Substitutions in a nanobody against a Bathyarchaeota DUF3227 protein

The target is the DUF3227 domain-containing protein from Candidatus Bathyarchaeota archaeon.

Target sequence: MVSIFVPNSTHSINDSTDILLEVFRWAFRRIVCSSLGESAGEAVIFFIKETLRRDPIEVLWENPRAVYDEMVRLFGEGTKILISILILNINREYGLSMDPEYFLELMCNGGQSAINEIRSFIESVAKARGGR

Starting nanobody (VHH), numbered sequentially: QVQLVESGGGLVQAGGSLRLSCAASGRTSSILLTGWFRQAPGKERESVAAIAIRNGATHYADSVKGRFTISRDNSKNTVYLQMNSLKPEDTAVYYCAALAINLDVPNSVAVYWGQGTQVTVSS

The predicted pose of the binder on its target:
Amino acid sequence: MVSIFVPNSTHSINDSTDILLEVFRWAFRRIVCSSLGESAGEAVIFFIKETLRRDPIEVLWENPRAVYDEMVRLFGEGTKILISILILNINREYGLSMDPEYFLELMCNGGQSAINEIRSFIESVAKARGGR
Amino acid sequence: QVQLVESGGGLVQAGGSLRLSCAASGRTSSILLTGWFRQAPGKERESVAAIAIRNGATHYADSVKGRFTISRDNSKNTVYLQMNSLKPEDTAVYYCAALAINLDVPNSVAVYWGQGTQVTVSS
Repeated sequence: MVSIFVPNSTHSINDSTDILLEVFRWAFRRIVCSSLGESAGEAVIFFIKETLRRDPIEVLWENPRAVYDEMVRLFGEGTKILISILILNINREYGLSMDPEYFLELMCNGGQSAINEIRSFIESVAKARGGR
Repeated sequence: QVQLVESGGGLVQAGGSLRLSCAASGRTSSILLTGWFRQAPGKERESVAAIAIRNGATHYADSVKGRFTISRDNSKNTVYLQMNSLKPEDTAVYYCAALAINLDVPNSVAVYWGQGTQVTVSS
């Protein structure tokens, strides 16, 4: 019940990051499936999760490089193309302007400043989804 | 850019086995995932199994786990679906599909479908 979390987290006031990530996870799944088709989108999400052994959105929040590295193991040179498609479609859906090549640089960087920028983008997506 | 041809369908008694093949040709190095789907009369197409071509990771629908095995032979550009312990509810047209990089359009992927092979499981 994704819609009940966004405006009001009435039972777990200390879980603001969890709510943020839940909203982003919903948006991410919708964007992946609309970008690739439902079946292919679900398969991509499944394989990323299986390779990481963890929720991809939690890992993206903590360690974006790990997400990138495991996607390369799965898709090779297709990784950058998939990420670029997703960023462009996120931008279009939520009125944002993240440059896909810059986002890829942030994922590969590994430094805390890059992680913070990715977190800020996640927040922007979740806030844009929530205000709609 | 990629062509897929399924084979190996047919009529089999419940409890029997079949092995489907999906042979890819064309720009096969662009393929990221290959999957098997099925569509029974009057039902929507559903995913059955998928394999990531580069590392061999597999996924199965709950209804086929333990009975079906997806595998690949990259030297032949072919993906297989070994179907064991077949049931009448497995009766469907089986399709393979591939998610591939579209080399002609920047930042693009495409899905390519085979024409399908009939699997009929009689009681």

All structures and binding outcomes here are computed predictions, and none has been measured.

1. Variant p.Leu32Tyr + p.Asn107Leu is predicted to be strongly affinity-lowering. In the parent, here the starting nanobody, CDR1 Leu32 rests against target Phe75 and Leu82, while CDR3 Asn107 skims the target helix from Ile81 to Leu88. The variant cannot be placed reliably on the target, and neither substitution can be blamed alone.

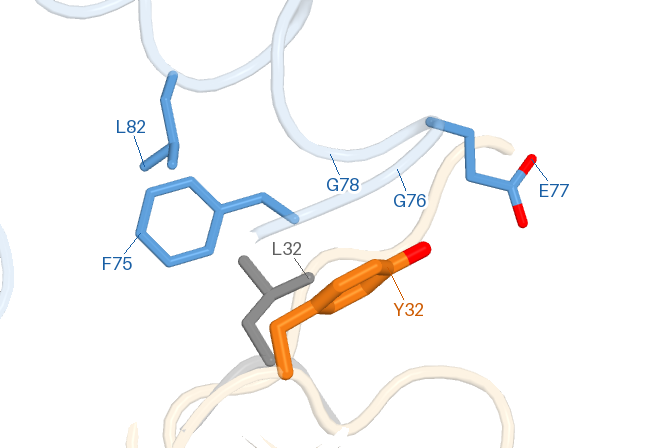
p.Leu32Tyr overlaid on the parent complex, with the old side chain gray, the new one orange and target residues, including Phe75 and Leu82, blue. Dashes in these pictures mark polar contacts in a single prediction; only those that persist from model to model count as bonds in the text.

2. It seems that p.Leu32Lys + p.Ala57Pro, placed in the parent, is very unfavorable to predicted binding. No dependable binding mode emerges. Lysine would bring a charge to the greasy target pair Phe75 and Leu82, and proline could distort CDR2 where Ala57 meets target Phe47.

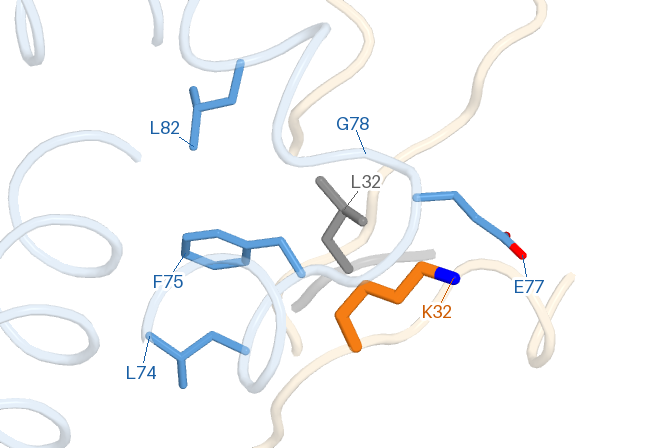
p.Leu32Lys near target Phe75, Glu77 and Leu82.

3. For p.Leu33Glu + p.His59Trp, modelled binding deteriorates sharply relative to the parent. CDR1 Leu33 lies against target Phe47 and Phe75, and CDR2 His59 against target Phe46 and Phe47. The new contacts are uncertain, but a carboxylate among aromatic rings is usually costly, and tryptophan may not fit.

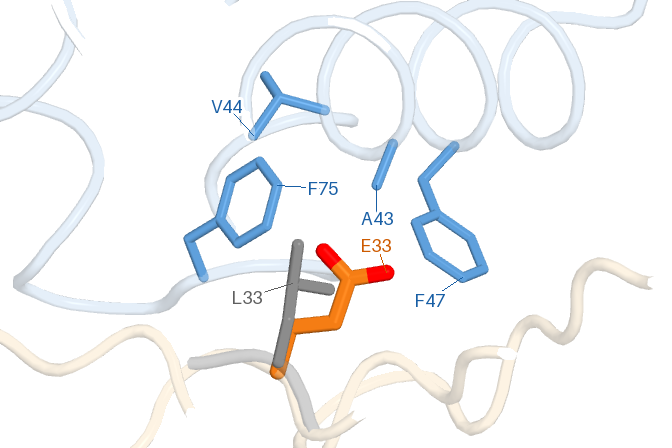
p.Leu33Glu overlaid on the parent complex, near target Phe47 and Phe75.

4. Variant p.Asn55Trp + p.Ile101Tyr is computed to be affinity-lowering. In the parent, CDR2 Asn55 contacts target Leu74, and CDR3 Ile101 sits on target Gly78 and Ile81. Either large ring might crowd its site, though the variant's placement is too uncertain to tell.

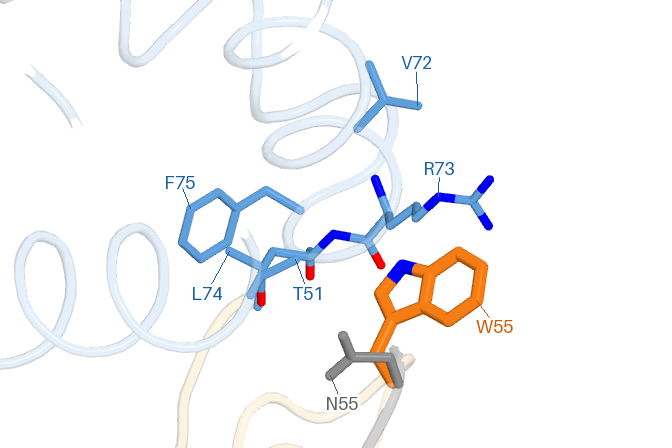
p.Asn55Trp overlaid on the parent complex, near target Arg73 and Leu74.

5. In the parent, p.Ile101Ser + p.Ser108Gly + p.Val111Thr appears unfavorable to predicted binding. The complex is poorly defined. Binder Ser108 only grazes target Ile81 and Ile85, as binder Val111 does target Leu36 and Ala40. Losing the firmer hydrophobic contact of Ile101 is a plausible cause, but glycine could also loosen CDR3.

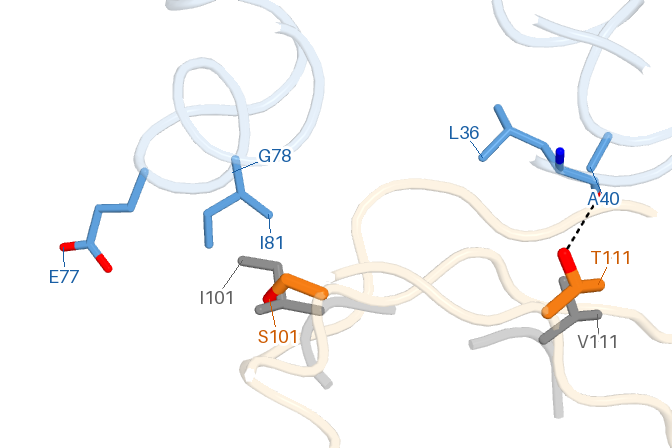
p.Ile101Ser and p.Val111Thr with target Leu36, Ala40, Gly78 and Ile81.

6. With p.Ala52Met + p.Ala57Tyr, expected binding deteriorates. Both CDR2 alanines face target Phe47, with Ala52 only brushing it and target Leu74. The larger side chains may overfill this space, although no reliable complex is available to show it.

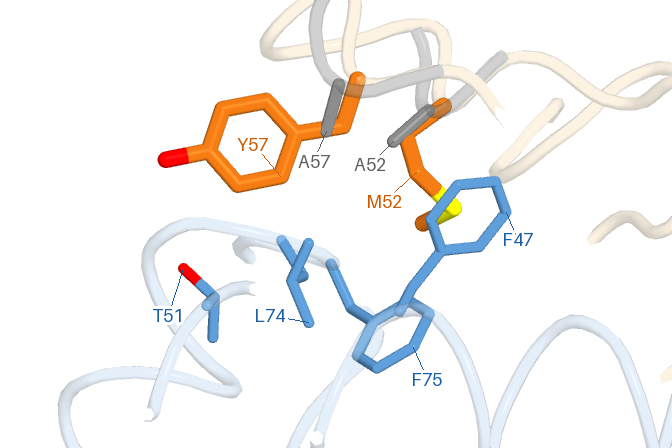
p.Ala52Met and p.Ala57Tyr near target Phe47, Thr51 and Leu74.

7. Variant p.Leu32Tyr is modelled as affinity-lowering. This substitution alone is enough to leave the docking uncertain, suggesting that target Phe75 and Leu82 suit leucine better than a larger, hydroxyl-bearing ring. The drop is smaller than in variant 1, so p.Asn107Leu probably adds to the loss there.

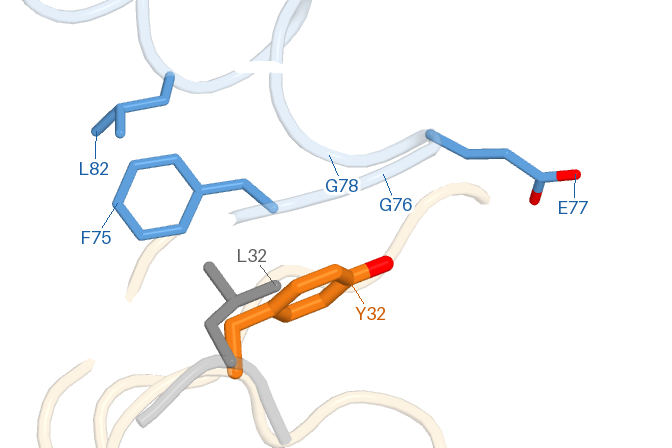
p.Leu32Tyr beside target Phe75, Gly78 and Leu82.

8. It seems that p.Ile101Lys is very unfavorable to predicted binding. Target Gly78 has no side chain, leaving a surface beside target Ile81 that the binder's isoleucine covers. Lysine gives no settled arrangement, and nearby target Glu77 apparently does not compensate for putting a charge there.

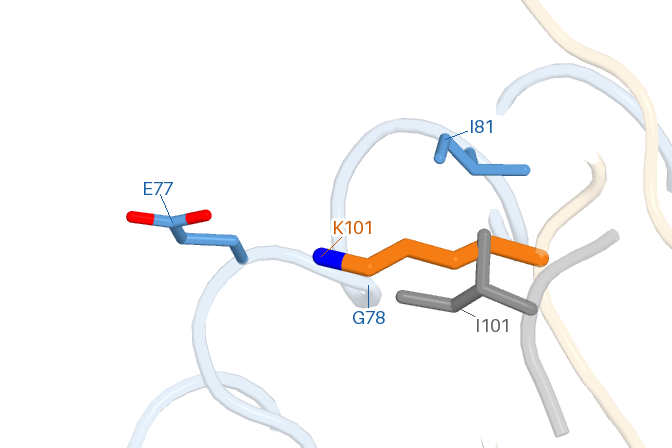
p.Ile101Lys near target Glu77, Gly78 and Ile81.

9. For p.Ile101Gln, computed binding deteriorates relative to the parent. Neutral glutamine costs less than lysine but also leaves the complex unresolved. Charge is therefore unlikely to be the whole problem: target Gly78 and Ile81 seem to prefer a nonpolar partner.

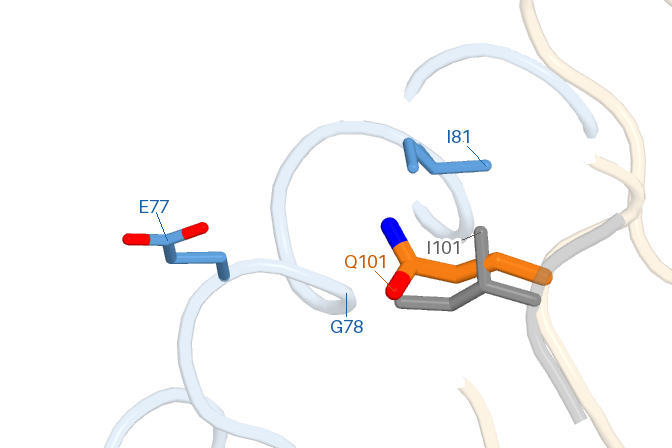
p.Ile101Gln near target Glu77, Gly78 and Ile81.

10. Variant p.Arg54Glu + p.Ile101Arg + p.Asn107Trp is predicted to lower affinity. It reverses the charge where CDR2 Arg54 meets target Leu74 and Gly76, puts a charge at binder position 101 and enlarges the lightly engaged Asn107. Its contacts cannot be assigned. The result fits the earlier Ile101 losses without isolating a cause.

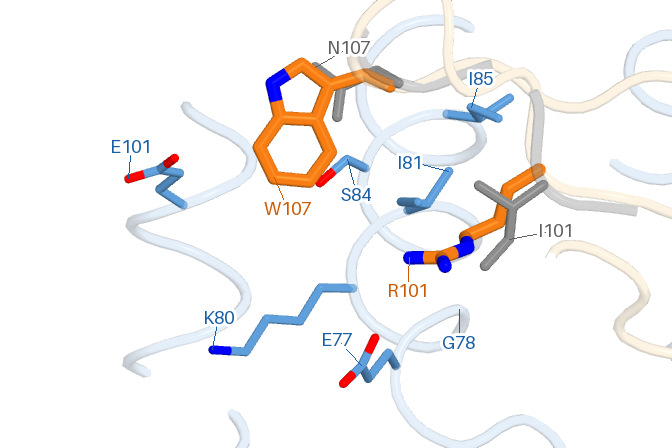
p.Asn107Trp and p.Ile101Arg with target Gly78, Ile81, Ser84 and Ile85.

11. Placed in the parent, p.Leu32Tyr + p.Leu33Ser + p.Asn107Leu looks very unfavorable to modelled binding. As in variant 1, no convincing complex forms. Adding serine offers no rescue, and would remove the leucine that covers target Phe47 and Phe75. The starting nanobody remains the parent.

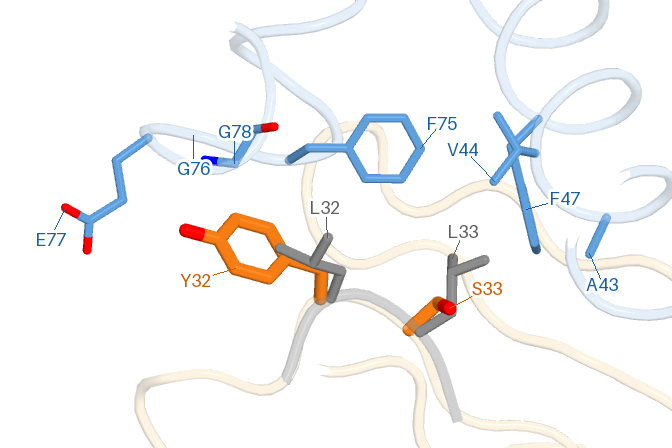
p.Leu32Tyr and p.Leu33Ser overlaid on the parent complex, near target Phe47 and Phe75.

12. With p.Arg54Leu + p.Asn55Val + p.Ala57Val, predicted binding improves greatly. Binder Leu54 and Val55 keep their predecessors' contact with target Leu74, and Val57 stays on target Phe47. Position 54 no longer engages target Gly76, and binder Ala50 loosens from target Phe47. The gain probably comes from better-matched chemistry, with modest aliphatic side chains on a hydrophobic surface, though their individual shares are unknown. This variant becomes the parent.

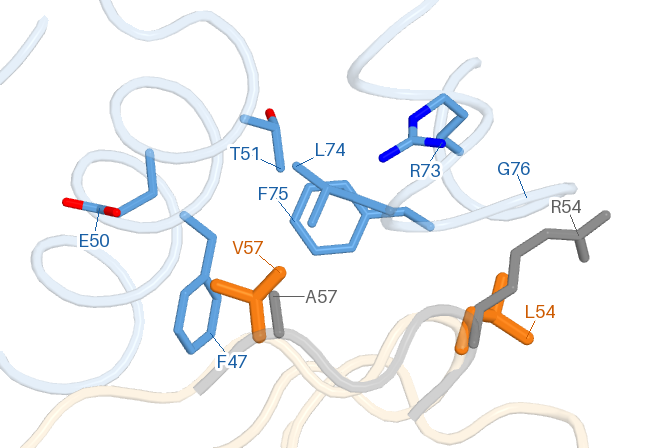
p.Arg54Leu and p.Ala57Val with target Phe47, Leu74 and Gly76.

13. Variant p.Ala50Asp + p.Leu54Ile is computed to be roughly affinity-preserving. In CDR2, Asp50 settles against target Ala43, which alanine only brushes, and Ile54 reaches target Phe75 as well as Leu74. Binder Val109 also picks up target Leu36. The cost of partly burying aspartate may offset these added contacts. Neither substitution is kept.

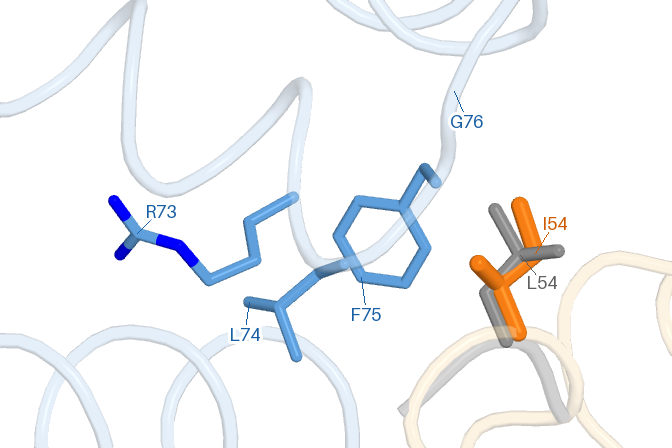
p.Leu54Ile beside target Leu74 and Phe75.

14. It seems that p.Val55Phe is very unfavorable to expected binding. The parent's valine rests on target Leu74, whereas phenylalanine leaves the nanobody without a clear placement. Both are hydrophobic, so size or shape is the likely issue, consistent with the tryptophan in variant 4.

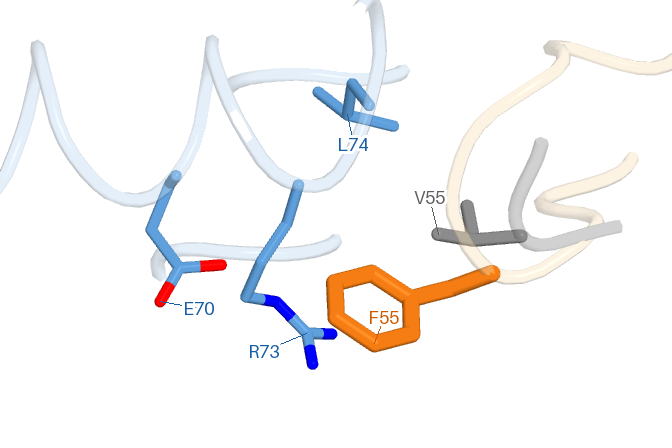
p.Val55Phe overlaid on the parent complex, near target Glu70, Arg73 and Leu74.

15. For p.Thr58Ala + p.Asn107Tyr, modelled binding improves relative to the parent. Binder Tyr107 lies against target Ser84 and Leu88, which asparagine only skims, and binder Val109 gains target Leu36. CDR2 position 58 remains at the margin of target Phe46 and Phe47. The contacts point to the ring's longer reach, but its effect is not isolated. Both substitutions carry forward.

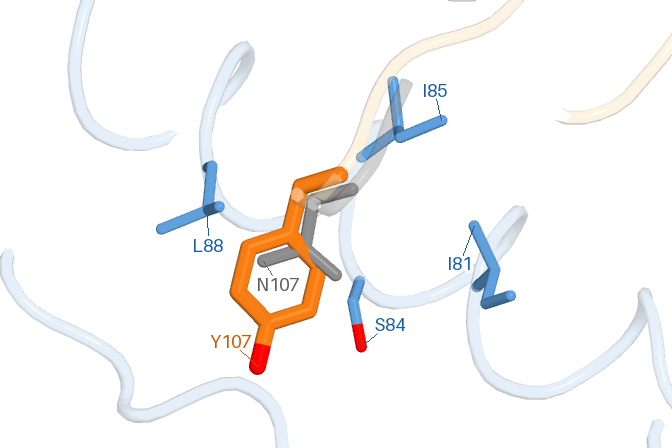
p.Asn107Tyr with target Ile81, Ser84, Ile85 and Leu88.

16. Variant p.Leu32Met + p.Leu54Trp + p.Ser108Leu is predicted to be strongly affinity-lowering. It replaces the binder's leucine on target Phe75 and Leu82 and the one on target Leu74, and enlarges a serine that grazes target Ile85. Crowding is plausible, but the complex is too uncertain to locate it.

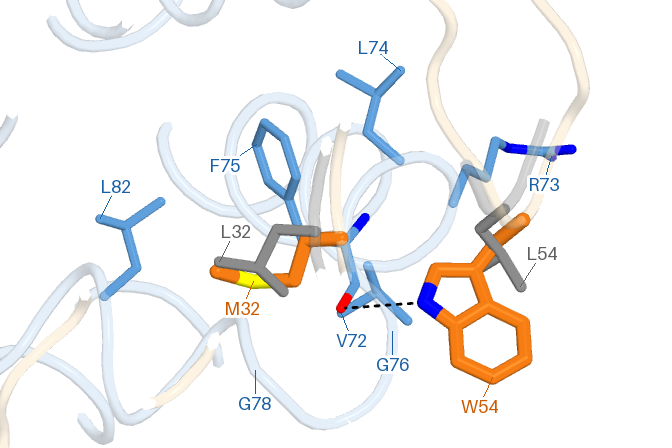
p.Leu54Trp and p.Leu32Met near target Leu74, Phe75 and Leu82.

17. In the parent, p.Val111Asp appears favorable to computed binding. CDR3 Val111 only brushes target Leu36, and aspartate has no consistent target contact. Elsewhere, binder Leu54 gains target Phe75. The local contacts do not explain the improvement, which may be indirect. The substitution joins the parent.

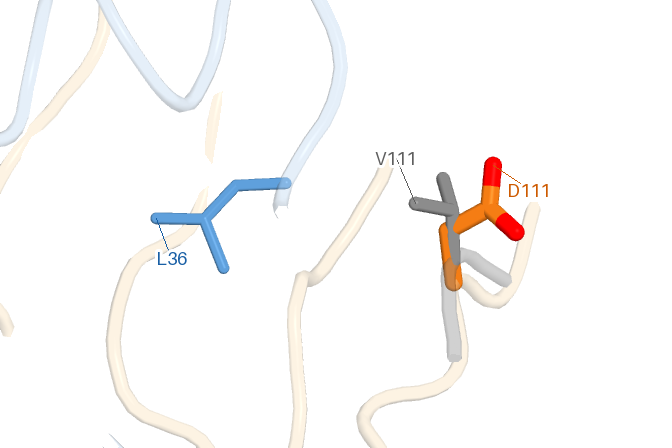
p.Val111Asp with target Leu36.

18. With p.Ile51Trp, predicted binding deteriorates sharply. Either side chain at this CDR2 position makes only glancing contact with target Phe47, and binder His59 even gains contact with that ring, so the contacts do not explain the loss. This position usually faces into a nanobody's core, where tryptophan could disturb the loop's support. It is not kept.

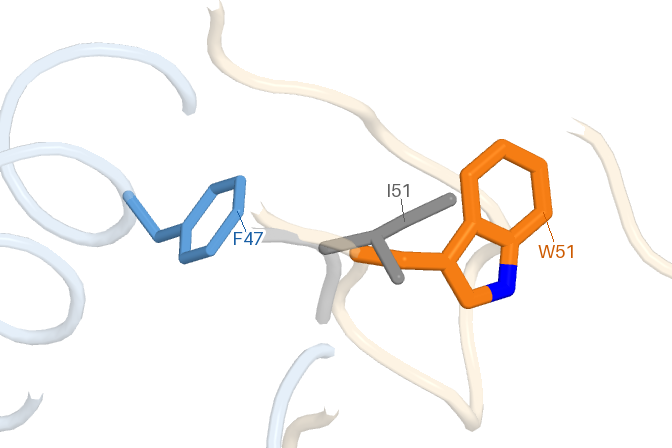
p.Ile51Trp with target Phe47.

The best design overall is variant 17, carrying p.Arg54Leu + p.Asn55Val + p.Ala57Val + p.Thr58Ala + p.Asn107Tyr + p.Val111Asp. It is predicted to bind far better than the starting nanobody, with a confidently modelled interface.

Final sequence: QVQLVESGGGLVQAGGSLRLSCAASGRTSSILLTGWFRQAPGKERESVAAIAILVGVAHYADSVKGRFTISRDNSKNTVYLQMNSLKPEDTAVYYCAALAINLDVPYSVADYWGQGTQVTVSS

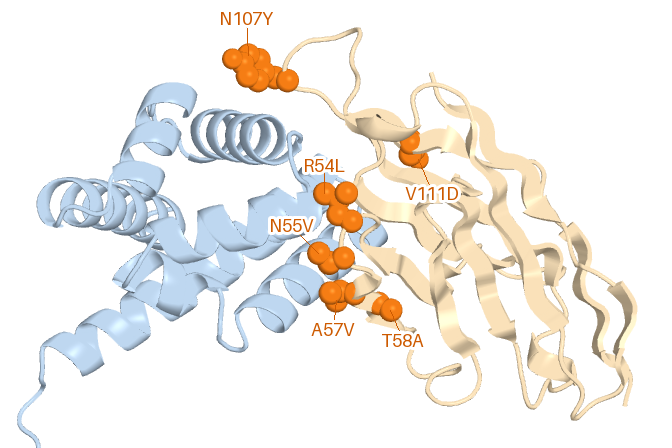
The final complex, with the target pale blue, the binder pale orange and the side chains that differ from the start as orange spheres.

The predictions favor a binder that covers this target's hydrophobic helices with mostly medium-sized aliphatic side chains. In CDR1, that means Leu32 on target Phe75 and Leu82, and Leu33 on target Phe47. In CDR2, Leu54 and Val55 cover the target stretch from Arg73 to Phe75, Ala52 and Val57 meet target Phe47, and His59 meets target Phe46. Framework Phe37 rests on target Ser39.

In CDR3, they favor nonpolar Ile101 on target Gly78 and Ile81, with Leu99 and Val109 on target Leu36. Tyr107, introduced together with Ala58, extends the interface to target Ser84 and Leu88, and aspartate is preferred to valine at peripheral position 111.

Single substitutions argue against tyrosine at binder position 32, tryptophan at 51, phenylalanine at 55, and lysine or glutamine at 101. Charges at binder positions 32 and 33 and bulky residues at 52, 54 and 57 also look unfavorable, though that evidence comes only from combined substitutions.